# Fitting a nanobody to a bacterial ABM domain

The nanobody covers a patch of helix, strand and loop on its target, a bacterial ABM domain-containing protein.

Target sequence: MANITVLVSYRSLPDQIDLAKRDLTSLIATVQAIEADCGGITLLQDANDPTRFTLFENWPSQAVFLGPHMQQPHIQAFIQKAGAFLAGPPDISFWHPASRP

Starting nanobody: EVQLVESGGGVVQPGGSLRLSCAASGFTISRYNMNWYRQAAGIERELIASIEPSGSTFYVDSVKGRFTISRDNSENTMYLQMNSLRAEDTGLYYCARLRSGARPSMQNWMYWGQGTLVTVSS

Predicted starting complex, target first:
């Protein structure tokens, strides 16, 4: 497997859970519709803390995520508005499968 | 201690060539994704080229066919061969390796070198 898994974790502002979920869902739909390199994104909400969200993302490589993906206008636009509903920048980490598929 | 030291920058005319070097210490370069970033004045650093442990390479469209990333594992050094240089290639060039674990920003994600300046002017 040459692909990379990216985990992107956010915390919403306490009173903005619904807006954060809506806007993250909308961002994901845009990424999957526009970015051919995207291998799929699943939005997860912490079962014990509704302010916490994690995006489980598949990309061809770290370089594609860090370069072309991060430079997309829709990503830049989301970053600029995110402070209205997210408590801070996301934590981002990069993973390979540790066991064979 | 992880260290990255770039060298090879300079002043060239349009159409010229330069070869940048990134000497690594504190880790084995062939085991990590290694990256070149470029920063033009007033702009955030951008990824331009990458090489994986497998030897697979990535280039952004603006440098494809002109730049070649490579490494010499016996010297623990990465290179960027830059041909057909253009004025828009002017900037500070950094080599970078991802730090382990989750990080909240791009600056905290990487070990960076000090950068080497490339100026393309007629």

All structures and changes in binding described here are predictions, not measurements. Numbering is sequential along each chain, and residues are the binder's unless marked "target".

Initially, N33 hydrogen-bonds to target Q62, framework L47 and F58 lie against a helix, L98 meets target F94, and W109 covers target L66 and I92. Each candidate is compared with the parent sequence, the best design so far.

## L to N at position 98, A to T at 102

Problem: How does a more polar CDR3 fare?

Solution: It ranks far lower. L98 rests on target F94, while A102 grazes target I92 and S93. Asparagine may suit that ring poorly, but the mutations are not separated and no reliable pose emerges.

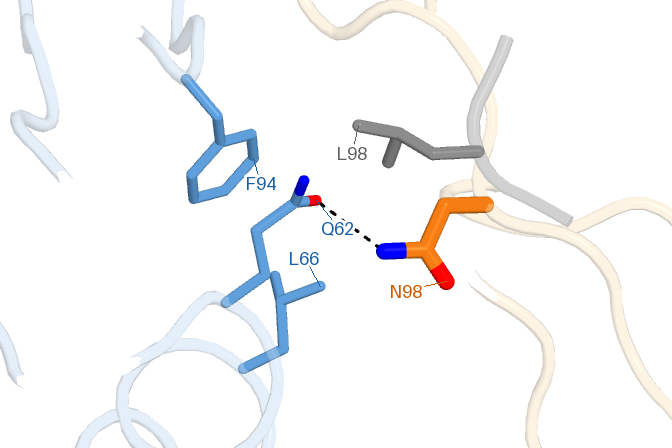
L to N at 98 near target Q62, L66 and F94, with the old side chain gray, the new orange and target residues blue. Dashes in these pictures mark polar contacts in a single prediction; the text follows the consensus of the predictions, so the two can differ.

## S to R at position 50, G to N at 101

Problem: Do larger residues suit these CDR2 and CDR3 sites?

Solution: The candidate ranks far lower. S50 skims target A63 and G101 skims target I92. Crowding is plausible, though the new contacts are uncertain.

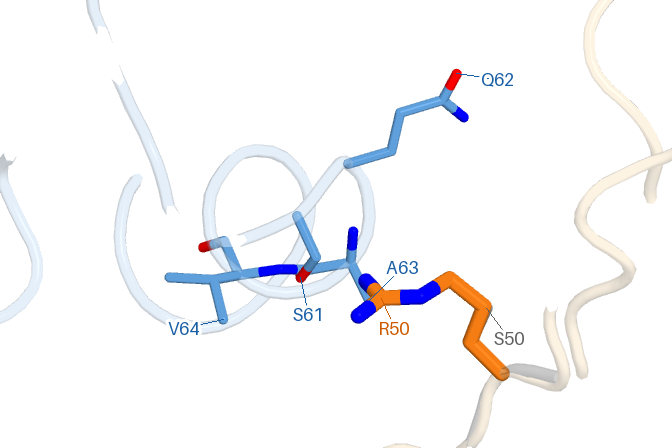
S to R at 50, overlaid on the parent pose, near target A63.

## E to R at position 52, F to V at 58, G to E at 101

Problem: What follows from reversing a charge and removing a ring in CDR2 while making CDR3 more acidic?

Solution: A far lower rank follows, without a dependable pose. E52 and G101 hardly reach the target, whereas F58 spans target A63, V64 and P68, making its loss one suspect.

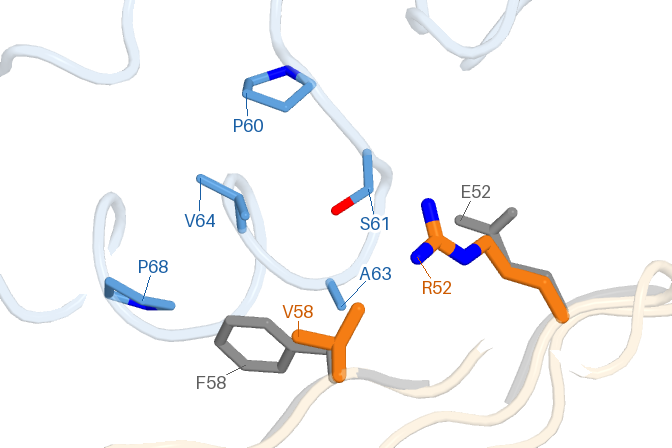
F to V at 58 and E to R at 52, overlaid on the parent pose, near target S61 and V64.

## F to M at position 58

Problem: Can methionine replace this CDR2 ring?

Solution: This mutation alone ranks far lower. Methionine cannot be placed confidently, suggesting that target A63, V64 and P68 favor a flat, rigid partner over a flexible one.

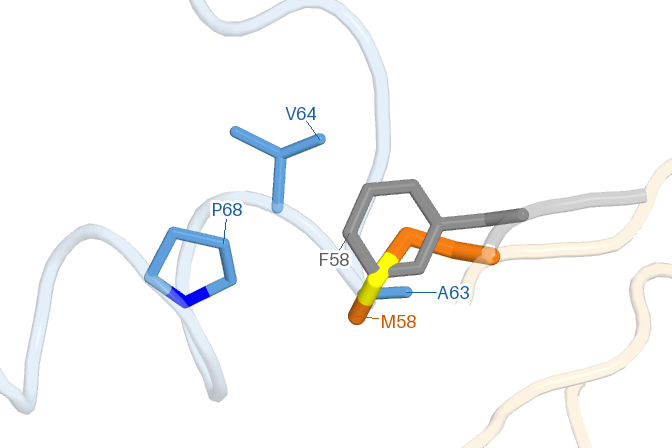
F to M at 58 near target A63, V64 and P68.

## E to R at position 52, F to L at 58, G to A at 101

Problem: What if the CDR2 charge reversal comes with leucine, plus alanine in CDR3?

Solution: This ranks far lower, its pose unresolved. Leucine is hydrophobic but may not match F58's fit against the helix. The peripheral mutations could also contribute.

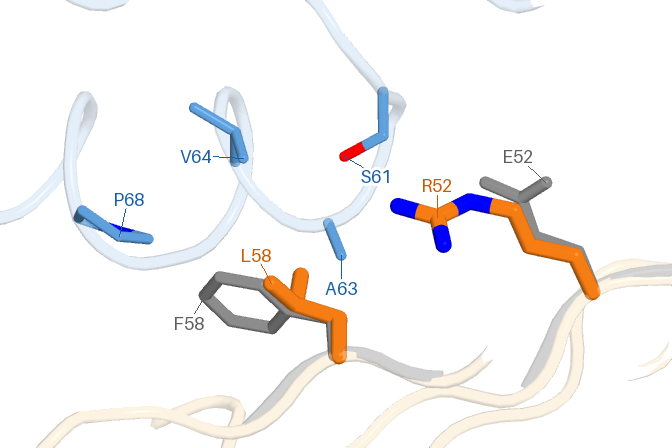
F to L at 58 and E to R at 52, overlaid on the parent pose, near target S61 and V64.

## N to F at position 33, F to W at 58, P to E at 104

Problem: How does this change to all three CDRs fare?

Solution: It ranks lower. Phenylalanine cannot form N33's hydrogen bond to target Q62, tryptophan enlarges the helix-facing ring, and glutamate might repel target D91. No trustworthy pose distinguishes these effects.

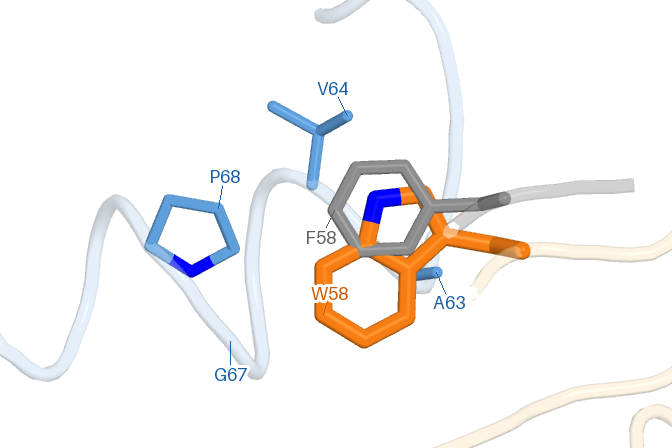
F to W at 58 near target A63, V64 and P68.

## P to I at position 104

Problem: What does isoleucine do in place of this CDR3 proline?

Solution: It ranks higher and becomes the parent sequence. Faint contact with target P90 and D91 extends to target I92, and R103 settles against target D91. Removing proline frees a backbone NH, which may help CDR3 pair with the target strand.

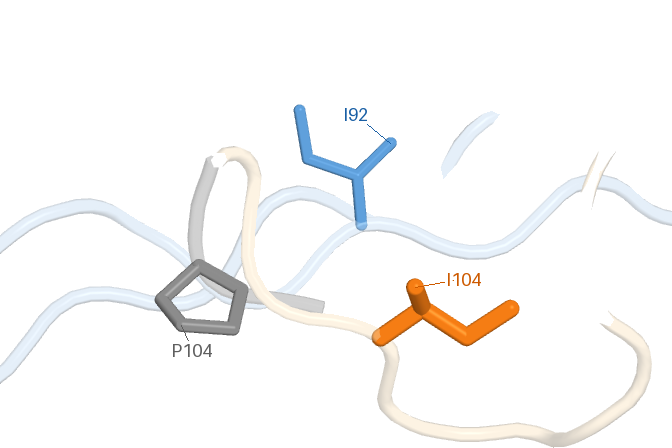
P to I at 104 near target I92, with the parent overlaid on the new pose.

## Q to D at position 107, W to L at 109

Problem: Does CDR3 benefit from an acid and a smaller hydrophobe?

Solution: The pair ranks higher and is carried forward. Q107 has no steady partner, but D107 meets target P89. L109 keeps tryptophan's contact with target I92 while releasing target L66. Either mutation could help the loop fit.

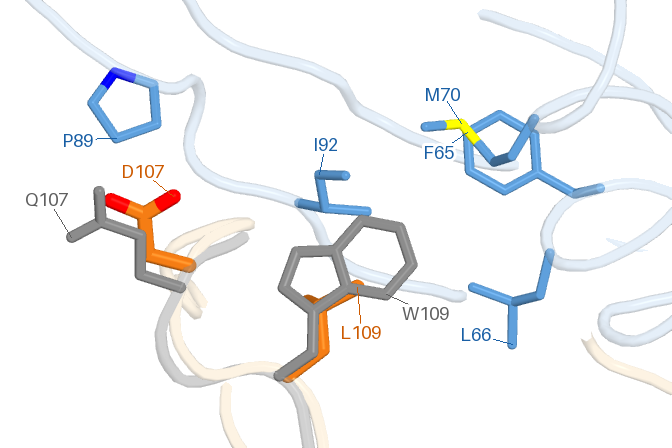
W to L at 109 and Q to D at 107 near target L66, P89 and I92.

## R to K at position 103

Problem: Does the type of positive side chain matter at this CDR3 site?

Solution: The rank is about level, so the parent sequence stays. R103 forms a salt bridge with target D91 but sits near the positive target R52. Lysine still touches target D91 with neither charge interaction, so loss and relief may cancel.

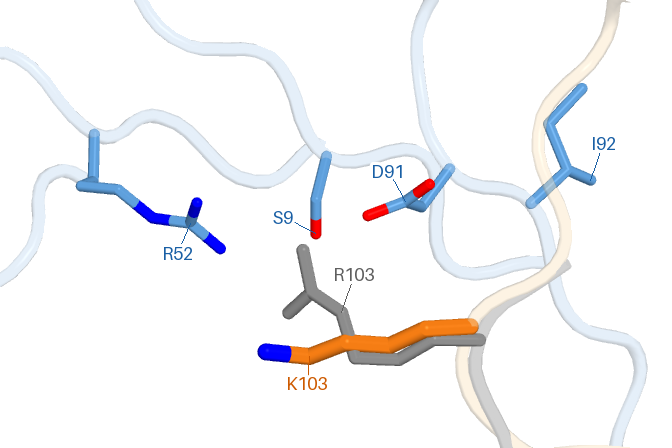
R to K at 103 near target R52 and D91.

## N to D at position 33, S to V at 56, L to V at 98

Problem: How do an acid in CDR1 and valines in CDR2 and CDR3 fare?

Solution: They rank higher, and all three are kept. D33 touches target Q62 without the former hydrogen bond, position 56 still has no steady partner, and V98 retains target F94 but loses target L66. These contacts do not explain the gain.

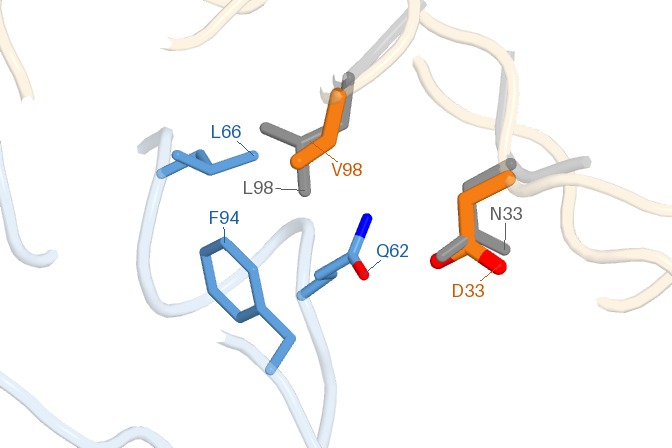
L to V at 98 and N to D at 33 near target Q62, L66 and F94.

## D to P at position 33, R to A at 103, L to Y at 109

Problem: What happens with proline in CDR1 and these CDR3 replacements?

Solution: The candidate ranks far lower. P33 only brushes target Q62, A103 loses the salt bridge, and Y109 keeps target I92 but not target F94. Backbone hydrogen bonds from A102 and I104 to target S93 and I92 also vanish, suggesting disrupted strand pairing.

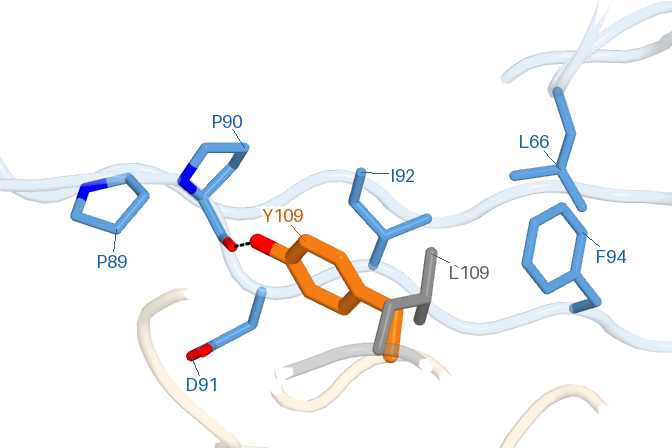
L to Y at 109 near target I92 and F94.

## V to L at position 98

Problem: What does restoring this CDR3 leucine do?

Solution: The rank hardly moves, and valine stays. Leucine reaches target Q62 and L66 as well as F94, but D33 loses target Q62. Either aliphatic residue seems adequate.

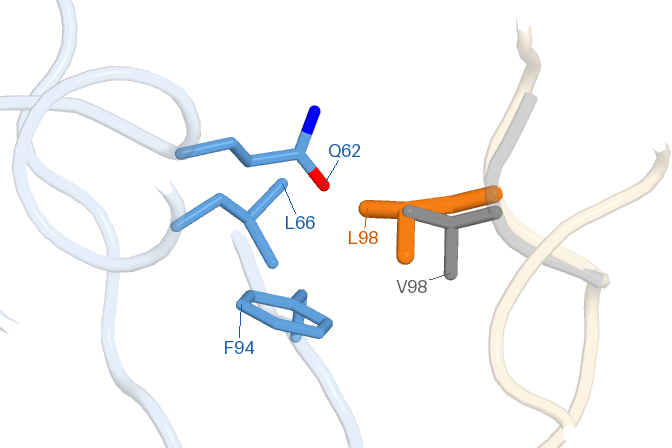
V to L at 98 near target Q62, L66 and F94.

## F to H at position 58, R to K at 103

Problem: Can a polar CDR2 ring accompany lysine in CDR3?

Solution: The combination ranks far lower. The pose shifts, neither new residue holds a steady contact, and L47, M106 and D107 lose contacts too. Lysine alone is tolerated in an earlier parent, so histidine is the likelier cause.

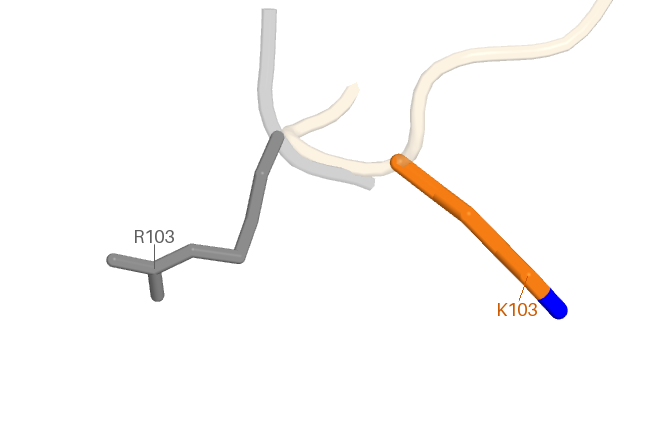
R to K at 103, with the parent overlaid on the new pose and no target residue close enough to draw.

## D to R at position 107, L to R at 109

Problem: How does CDR3 fare with two more arginines?

Solution: It ranks lower and adopts a different pose. R107 loses target P89, while R109 leaves target I92 and F94 for target G83, A84 and a hydrogen bond to the K81 backbone. The original nonpolar patch probably accommodates long, charged chains poorly.

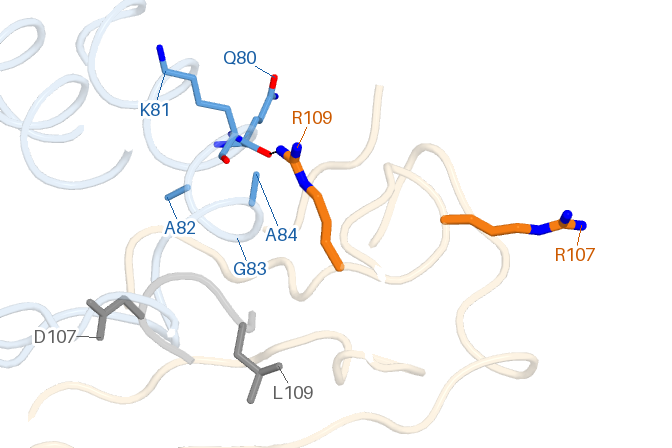
L to R at 109 and D to R at 107 near target K81 and A84, with the parent overlaid on the new pose.

## M to I at position 106

Problem: Does branching matter at this CDR3 site?

Solution: The two rank about equally, and methionine stays. Both touch target P90 and I92 and hydrogen-bond backbone to backbone with target P90. A new backbone hydrogen bond from S105 to target D91 brings no evident advantage.

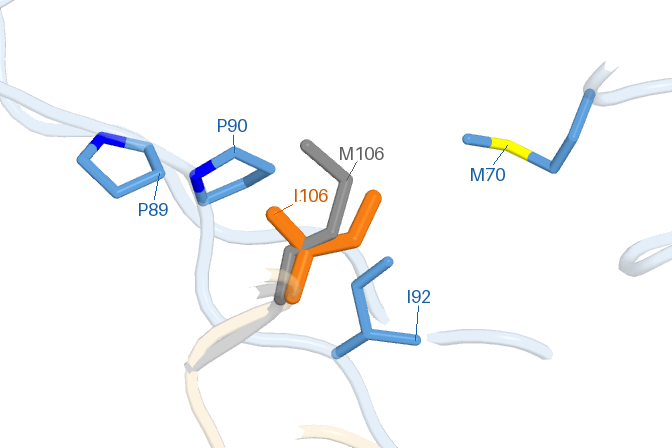
M to I at 106 near target P90 and I92.

## V to Y at position 98, R to K at 103, M to F at 106

Problem: What do two aromatics and a lysine bring to CDR3?

Solution: They rank far lower. Y98 adds a hydrogen bond to the target I92 backbone and F106 reaches target M70, but K103 scarcely meets target D91 and A102 loses its bond to target S93. The added bulk may distort the loop.

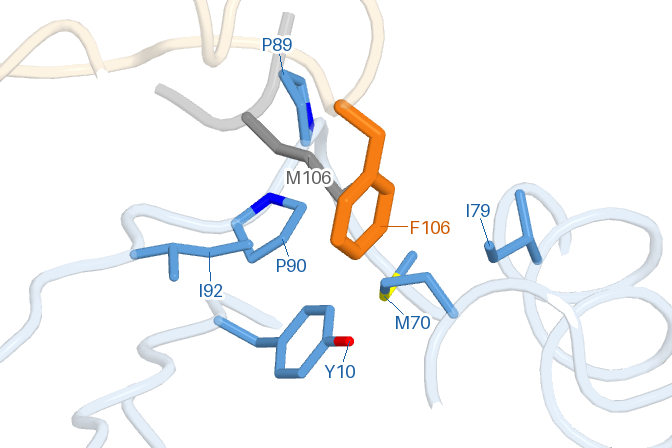
M to F at 106 near target M70, P90 and I92.

## F to E at position 58, V to Y at 98, R to I at 103

Problem: What if CDR2 gains a charge while CDR3 loses one and gains a ring?

Solution: The rank is far lower, with no credible pose. Glutamate probably suits F58's nonpolar site poorly, tyrosine may crowd target F94, and isoleucine cannot form the salt bridge. Their shares are unknown.

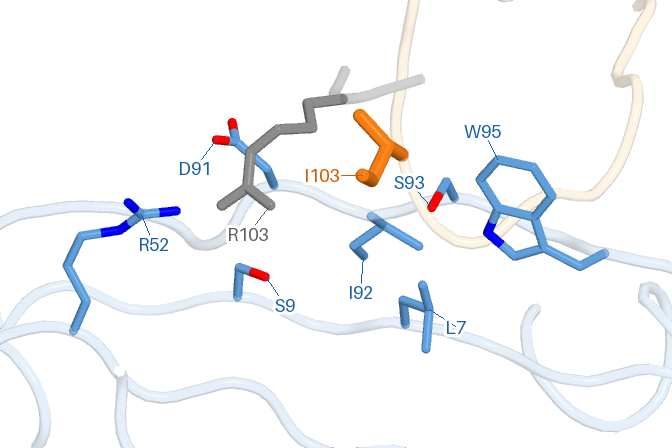
R to I at 103, overlaid on the parent pose, near target R52 and D91.

## F to M at position 58, R to N at 103

Problem: How does methionine in CDR2 fare with a neutral amide in CDR3?

Solution: This candidate ranks lower. It docks differently, with M58 off the target helix and N103 away from target D91. That fits methionine's earlier result, though asparagine may contribute.

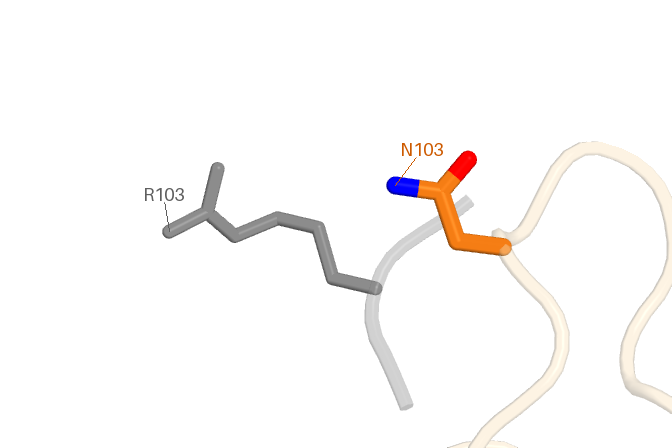
R to N at 103, with the parent overlaid on the new pose and no target residue close enough to draw.

## What this target wants

The best design carries D33, V56, V98, I104, D107 and L109. It ranks far higher than the start, with a moderately confident predicted interface.

Final sequence: EVQLVESGGGVVQPGGSLRLSCAASGFTISRYDMNWYRQAAGIERELIASIEPSGVTFYVDSVKGRFTISRDNSENTMYLQMNSLRAEDTGLYYCARVRSGARISMDNLMYWGQGTLVTVSS

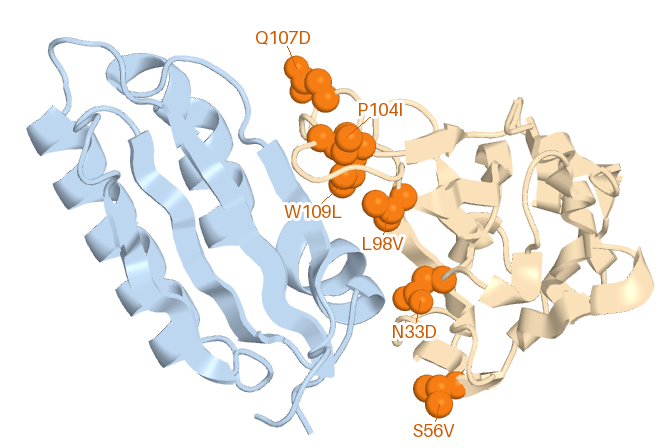
The final complex, with the target pale blue, the binder pale orange and side chains that differ from the start as orange spheres.

The predictions favor phenylalanine at 58 against target A63, V64 and P68, and a CDR3 whose backbone hydrogen-bonds through 102, 104 and 106 to target S93, I92 and P90. Aliphatic side chains suit this loop: valine or leucine at 98, isoleucine at 104, methionine or isoleucine at 106, and leucine at 109, tested together with aspartate at 107. Arginine or lysine at 103 can face target D91.

They disfavor replacing F58 or keeping proline at 104. Extra aromatics at 98, 106 or 109 and arginines at 107 and 109 also look unfavorable, although that evidence comes only from combined mutations.